Redesigning a minibinder against a DUF4325 domain-containing protein

The target is a DUF4325 domain-containing protein from Burkholderiales.

Target sequence: MSKMIKIATDFSEAPAGRFYDDGPFPGAKFRDEILVPAIREYESVLIDLDGTAGYGSSFLEEAFGGAVRLMKLSVAAASAAIKFKSSDESLVMEIQTYIRDAAAS

Starting minibinder sequence: RRRRYTYAEAVEIARDIVSELDPDDVDDVIYEAAYEAGFDPEDPEISPDQLELILVLIGLFLREYITEEKLQEFARRFREFLR

All structures and binding effects here are computed rather than measured, and they may be mistaken.

Round 1 makes R63F+R76L in the binder. Arg63, on helix 3, forms a salt bridge with the target's Glu13 and hydrogen bonds to the backbone of its Gly51 and Thr52, while Arg76, on helix 4, pairs with target Asp88. Predicted binding is much weaker, and the starting sequence remains the working design. The variant cannot be placed reliably on the target, probably because hydrophobic side chains can replace neither the charge pairs nor the hydrogen bonds.

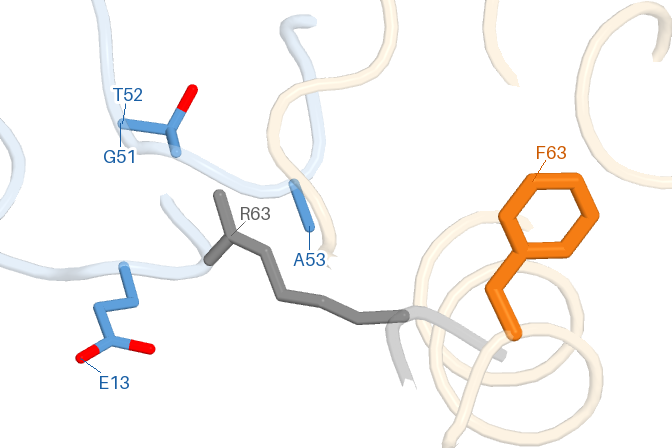
R63F laid onto the earlier pose near target Glu13, Gly51, Thr52 and Ala53, with the old side chain gray, the new one orange and target residues blue. Throughout, dashed lines are the polar contacts of just the one model drawn; the text goes by what most predictions agree on, which may be fewer bonds.

Round 2 tries P41K+D49N. Pro41 is a loop residue with no steady target contact. Asp49, on helix 3, hydrogen bonds to target Ser58 but lies against another negative charge, the target's Asp22. Predicted affinity increases, and both substitutions enter the working design. Asn49 hydrogen bonds to both Asp22 and Ser58, while Lys41 stays off the interface. The amide plausibly turns repulsion into attraction with little change of shape, though its effect is not isolated. Elsewhere, binder Leu71 gains packing against target Ala53, and binder Gln72 a hydrogen bond to target Ser87.

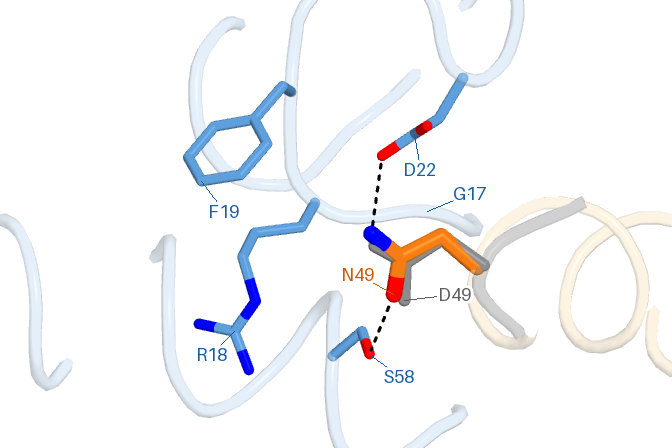
D49N with target Gly17, Arg18, Phe19, Asp22 and Ser58.

In round 3 the substitutions are L21I+Q72R. Leu21, in helix 1, has no regular partner on the target, and Gln72, in helix 4, makes that bond to Ser87. The pair is predicted to stabilize the complex and is carried forward. Arg72 keeps the bond and also packs against target Asp88, where a long, positive side chain should be comfortable. Ile21 remains out of contact, but binder Arg4 and Tyr7 now reach target Asp21 and Pro24, respectively, so the gain may have several sources.

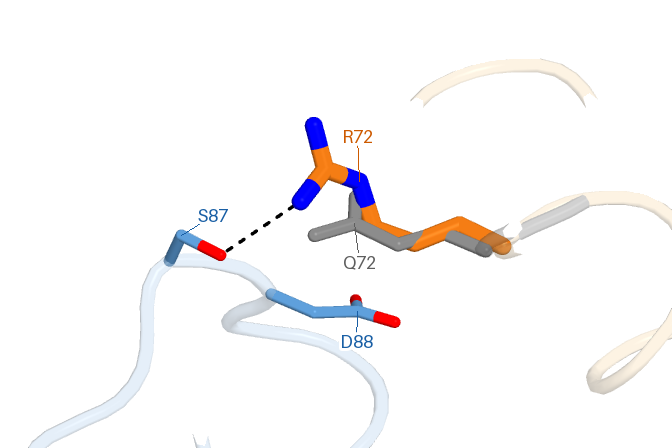
Q72R with target Ser87 and Asp88.

Round 4 combines S47A+L53M. Ser47 sits in a loop without a lasting target contact, and Leu53, on helix 3, rests on target Ala16. This variant comes out far behind in the prediction and is dropped. Ala47 makes no contact, and Met53 only grazes target Ala16, Asp22 and Gly23. Binder Asn49 also loses its bond to target Ser58 and its packing on Asp22. Flexible methionine may seat this end of the helix less well than leucine, although losing the serine could matter too.

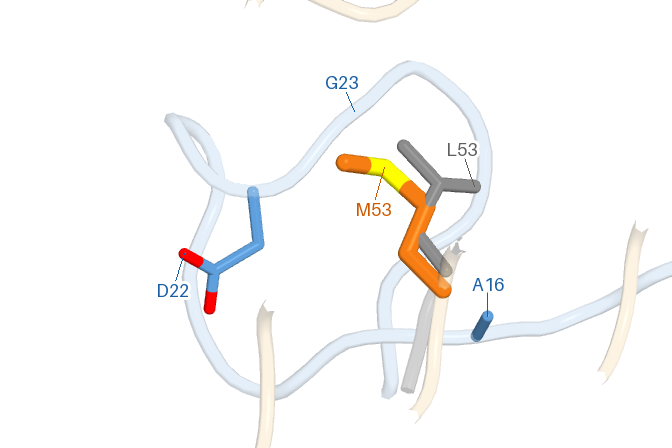
L53M with target Ala16, Asp22 and Gly23.

Round 5 introduces D40T+T67G at two loop positions, neither in steady contact with the target. The change is expected to help, and the working design takes both substitutions. The new residues also stay off the interface, and the target contacts recently gained by binder Arg4 and Tyr7 disappear. The contacts do not explain this result; an effect on the binder's own loops is one possibility.

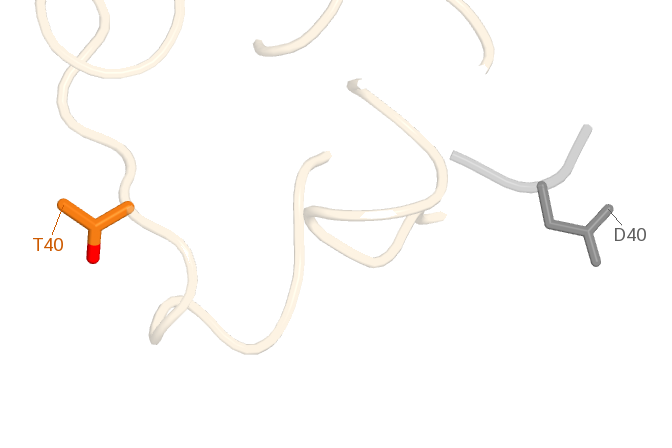
D40T with the old binder laid onto the new pose and no target residue close enough to draw.

Round 6 tests G59I+A75G. Gly59, in helix 3, just brushes target Ala53, and Ala75, in helix 4, lightly touches the target's Ala53, Gly54 and Tyr55. Predicted affinity decreases sharply, so neither is kept. Ile59 packs on Ala53, but binder Leu71 loses its hold there, Gly75 makes no steady contact, and binder Arg79 gives up its bond to the Tyr55 backbone. The isoleucine may crowd a close fit, or the glycine may loosen helix 4.

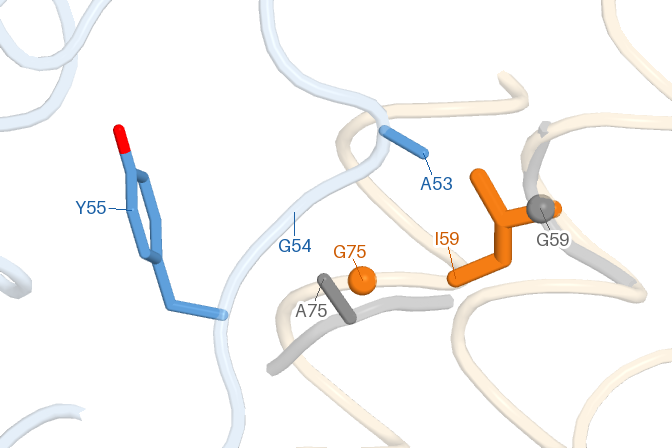
A75G and G59I with target Ala53, Gly54 and Tyr55.

Round 7 places R72F+R76W on helix 4. Arg72 engages target Ser87 and Asp88, whereas Arg76 by now has no steady partner. The variant is expected to hurt binding and is set aside. Phe72 still lies against Asp88 but cannot make the hydrogen bond to Ser87, and Trp76 only skims target Ser90. Aromatic rings seem a poor exchange for two positive charges beside this polar, acidic patch.

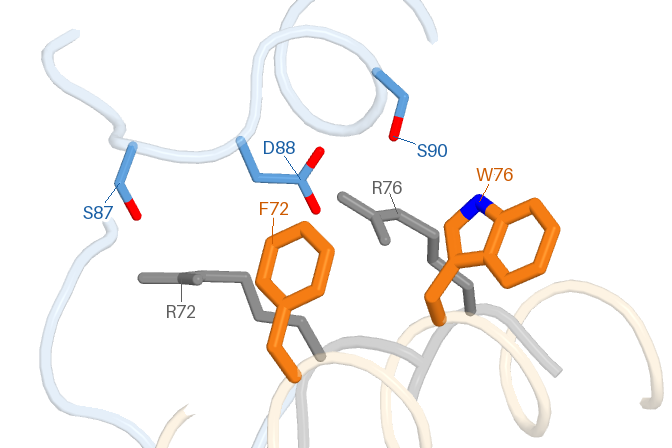
R72F and R76W with target Ser87, Asp88 and Ser90.

For round 8 the pair is N49W+R72A. Asn49 hydrogen bonds to target Asp22 and Ser58, and Arg72 to target Ser87. The substitutions are predicted to destabilize the complex greatly, and the working design stands. Trp49 leans on Asp22 without making either bond, Ala72 falls out of contact, and binder Leu53 slips off target Ala16. Removing polar attachments from both helices at once probably accounts for the loss.

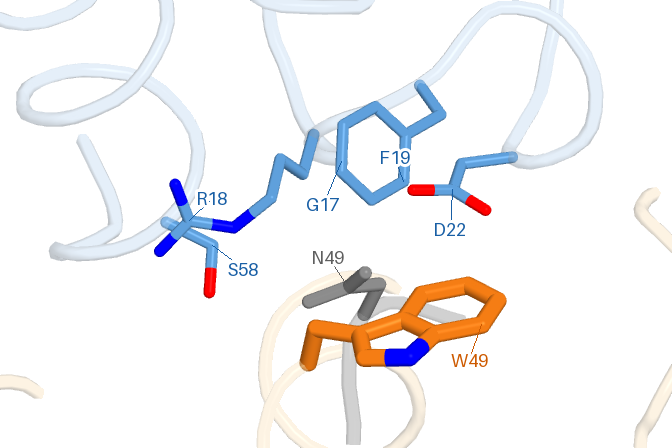
N49W with target Gly17, Arg18, Phe19, Asp22 and Ser58.

Round 9 examines L53M+L71F. The two leucines cover small target side chains, Leu53 on Ala16 and Leu71 on Ala53. Predicted binding is far weaker, and both leucines stay. No dependable arrangement of the complex emerges. The methionine already appeared in an unfavorable pair in round 4, and a rigid phenyl ring may be too bulky for the space over Ala53.

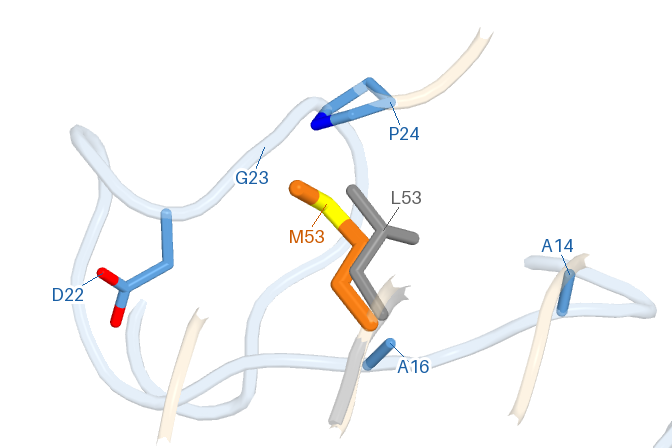
L53M with target Ala14, Ala16, Asp22, Gly23 and Pro24.

Round 10 brings in R63I+A75T. Arg63 holds the salt bridge to target Glu13 and a bond to the Gly51 backbone, while Ala75 sits lightly against target Ala53 through Tyr55. Predicted affinity falls steeply, and the pair is discarded. Thr75 packs on Gly54 and Tyr55, but Ile63 loses steady contact with the target. As in round 1, losing the arginine's polar contacts is a likely cause, though a branched threonine may also fit poorly in helix 4.

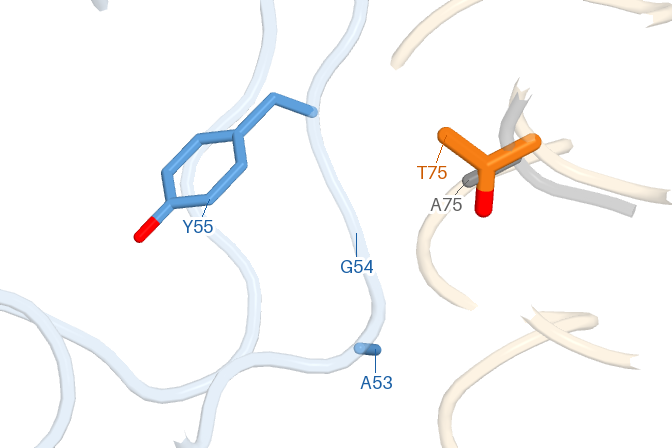
A75T with target Ala53, Gly54 and Tyr55.

Round 11 turns to the loop with K41G+S47T. Lys41 has no consistent target contact, and Ser47 now just grazes target Asp22. Predicted binding is essentially unchanged, so the working design is left as it is. Gly41 stays off the interface, and Thr47 touches Asp22 as lightly as the serine does. The apparent tolerance at position 41 supports the idea that Asn49 supplied the gain in round 2.

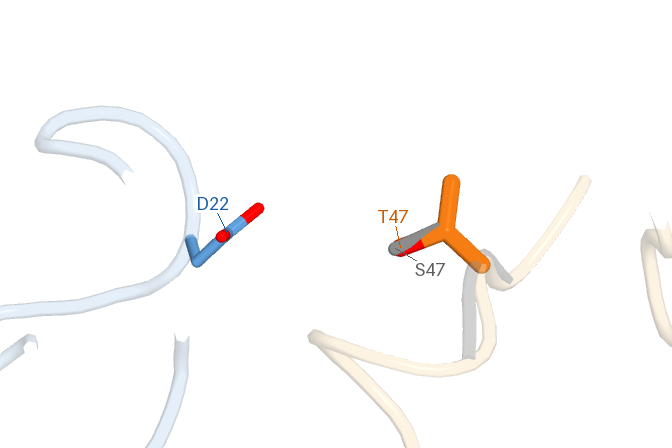
S47T with target Asp22.

In round 12 helix 4 receives R76Y+R79E. Arg76 has no steady contact. Arg79 forms a salt bridge with target Glu94, bonds to the target's Tyr55 backbone, and packs along its Gly56 and Ser57. The prediction puts this variant far behind, and it is not adopted. Neither new residue engages the target, and binder Leu71 leaves target Ala53. The charge reversal is the likelier cause, since glutamate should be repelled by Glu94 and cannot donate the backbone hydrogen bond.

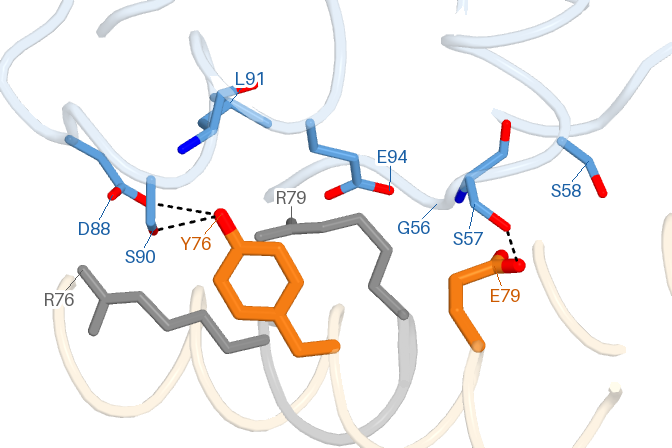
R79E and R76Y with target Gly56, Ser57, Ser58, Asp88, Ser90, Leu91 and Glu94.

Round 13 pairs E52L+L71F. Glu52, on helix 3, hydrogen bonds to the backbone of target Gly17, Ser57, Ser58 and Phe59, and Leu71 rests on target Ala53. The change is expected to hurt badly and is left out. The model finds no convincing way to dock the variant. The glutamate appears to cap the start of a target helix, accepting bonds from exposed backbone NH groups as leucine cannot. However, Phe71 was also present when docking became uncertain in round 9.

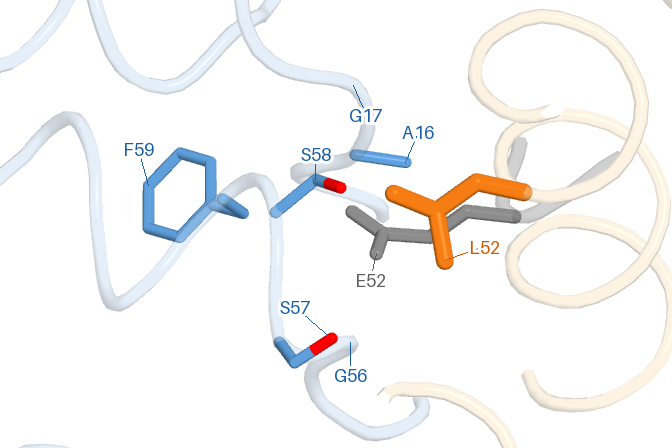
E52L laid onto the earlier pose, with target Ala16, Gly17, Gly56, Ser57, Ser58 and Phe59.

Round 14 makes V56L+R76Y. Val56, in helix 3, packs against target Ala14 and Ala16, while Arg76 lacks a regular partner. Predicted affinity decreases greatly, and the working design keeps both original residues. Leu56 reaches further, adding target Pro15, Ala53, Gly54 and Tyr55, and Tyr76 makes no steady contact. Those extra contacts may reflect crowding between two target loops. Tyr76 also featured in round 12, so it may share responsibility.

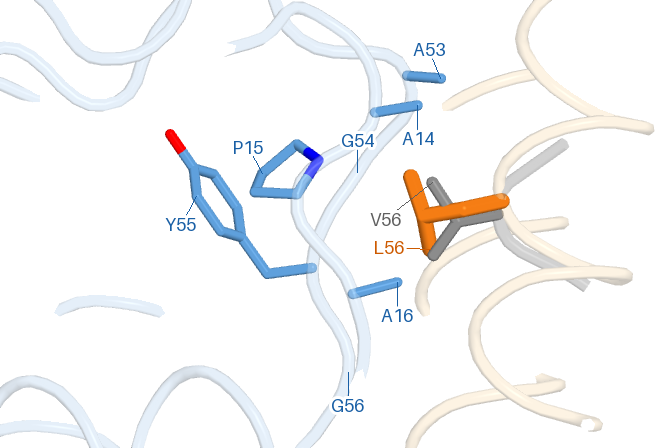
V56L with target Ala14, Pro15, Ala16, Ala53, Gly54, Tyr55 and Gly56.

Round 15 tries E52D+L71F, altering the glutamate held by the backbone of target Gly17 and Ser57 through Phe59, and the leucine over target Ala53. The pair is predicted to destabilize the complex severely and is not retained. The binder's position on the target is uncertain. Aspartate keeps the charge but is one methylene shorter and may not reach the backbone groups. With Phe71 present again, reach cannot be singled out as the cause.

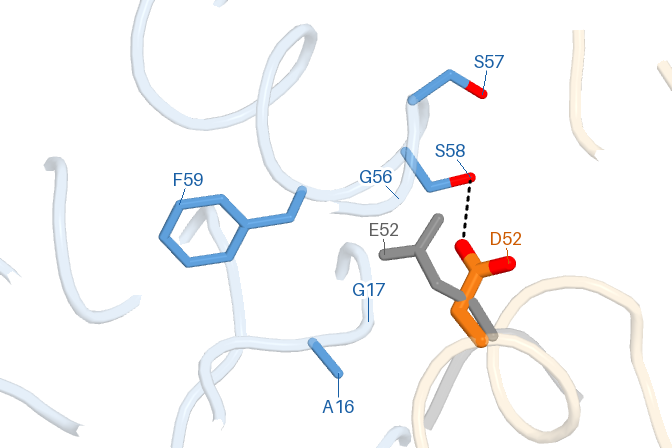
E52D with target Ala16, Gly17, Gly56, Ser57, Ser58 and Phe59.

Round 16 tests I30V+P44A. Ile30, in helix 2, and Pro44, in a loop, both lack steady target contacts. Predicted binding is weaker, so the working design is unaltered. The replacements stay off the interface too, leaving no explanation in the contacts. A smaller side chain in the helix or a more flexible loop might support the binder's fold less well.

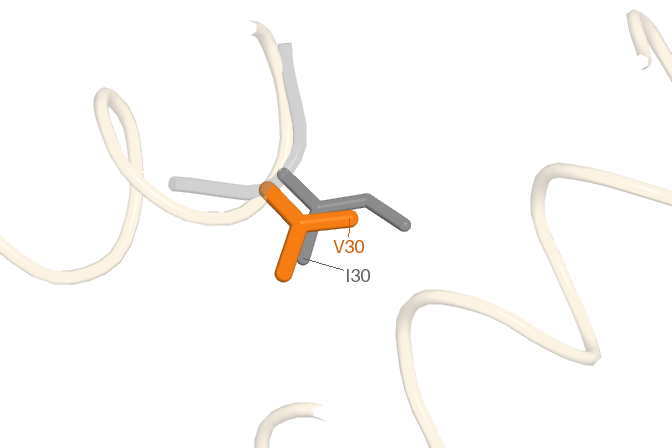
I30V, with no target residue near enough to draw.

Round 17 uses S47V+E52F. Ser47 lies at the fringe of target Asp22, and Glu52 makes its cluster of bonds to the target backbone. This variant comes out a long way behind in the prediction and is dropped. It has no reliable bound position, this time with Leu71 intact. Since position 47 appeared to tolerate threonine, which resembles valine in shape, the stronger suspect is Phe52, a bulky ring that cannot replace the carboxylate's hydrogen bonds.

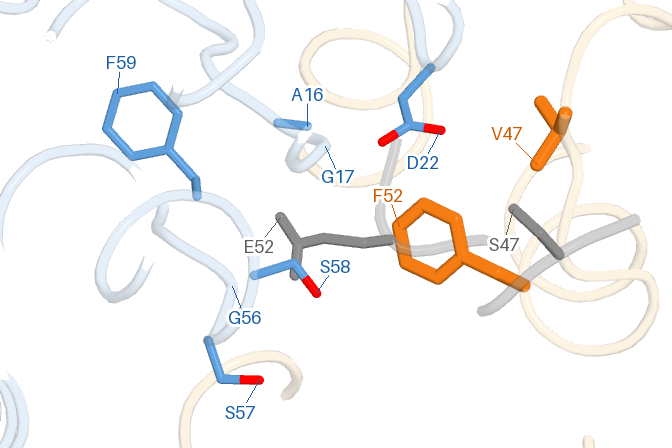
E52F and S47V laid onto the earlier pose, with target Ala16, Gly17, Asp22, Gly56, Ser57, Ser58 and Phe59.

Round 18 applies N49K+L82I. Asn49 bridges target Asp22 and Ser58, and Leu82, on helix 4, makes glancing contact with target Ser57. Predicted affinity drops markedly, and neither substitution is kept. The complex cannot be modelled with confidence. Lysine might seem a natural partner for Asp22, but the site may need a short amide that can bond to both neighbors, which also fits the tryptophan result. A contribution from Ile82 cannot be excluded.

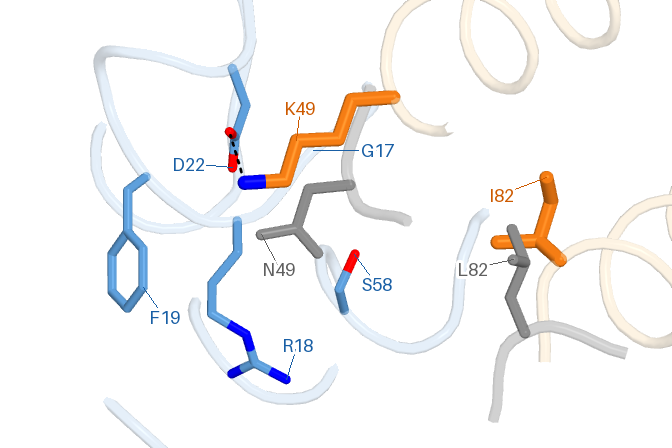
N49K and L82I with target Gly17, Arg18, Phe19, Asp22 and Ser58.

Round 19 puts Q50R+V56R into helix 3. Gln50 lightly touches target Asp21 and Asp22, and Val56 sits on target Ala14 and Ala16. Predicted binding is much weaker, and the working design stays. No trustworthy docked structure results. Although Arg50 would lie near acidic residues, Arg56 would force a long, charged side chain into a small nonpolar site. Together with the leucine variant, this suggests that position 56 has little spare room.

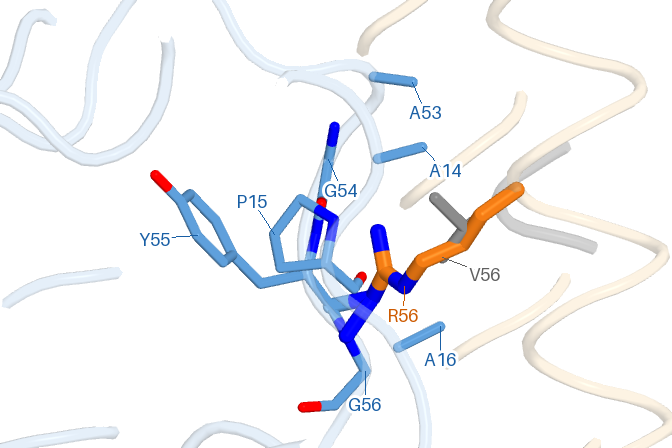
V56R with target Ala14, Pro15, Ala16, Ala53, Gly54, Tyr55 and Gly56.

The best design overall is the one reached in round 5, carrying L21I+D40T+P41K+D49N+T67G+Q72R. Its predicted binding is far stronger than that of the starting design, and its interface is modelled with confidence.

Final sequence: RRRRYTYAEAVEIARDIVSEIDPDDVDDVIYEAAYEAGFTKEDPEISPNQLELILVLIGLFLREYIGEEKLREFARRFREFLR

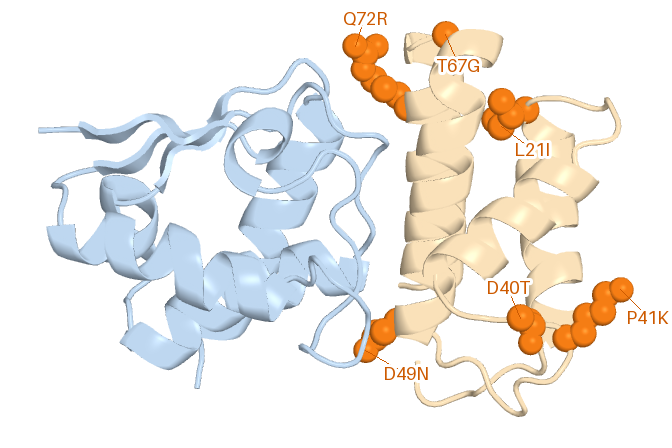
The whole final complex, with the target pale blue, the binder pale orange and side chains that differ from the start as orange spheres.

Against this target, the predictions favor a close fit by binder helices 3 and 4, secured by precisely placed polar groups. They favor glutamate at 52 for the backbone of target Gly17 and Ser57 through Phe59, and a neutral asparagine at 49 between target Asp22 and Ser58. Arginines suit the acidic surroundings, with binder 63 at target Glu13, 72 at Ser87 and Asp88, and 79 at Glu94 and the Tyr55 backbone. Between these, modest hydrophobic side chains cover the target's alanines: binder Leu53 and Val56 over Ala16 and Ala14, and Leu60 and Leu71 over Ala53. Binder Phe78 rests on target Tyr55, and the small Gly59 and Ala75 appear to allow a close approach.

Because substitutions came in pairs, these single-position preferences remain inferences. With that caution, the predictions argue against placing acids beside target Asp22 or Glu94, trading the polar anchors for hydrophobic residues, or enlarging the side chains over the alanines merely to add contact.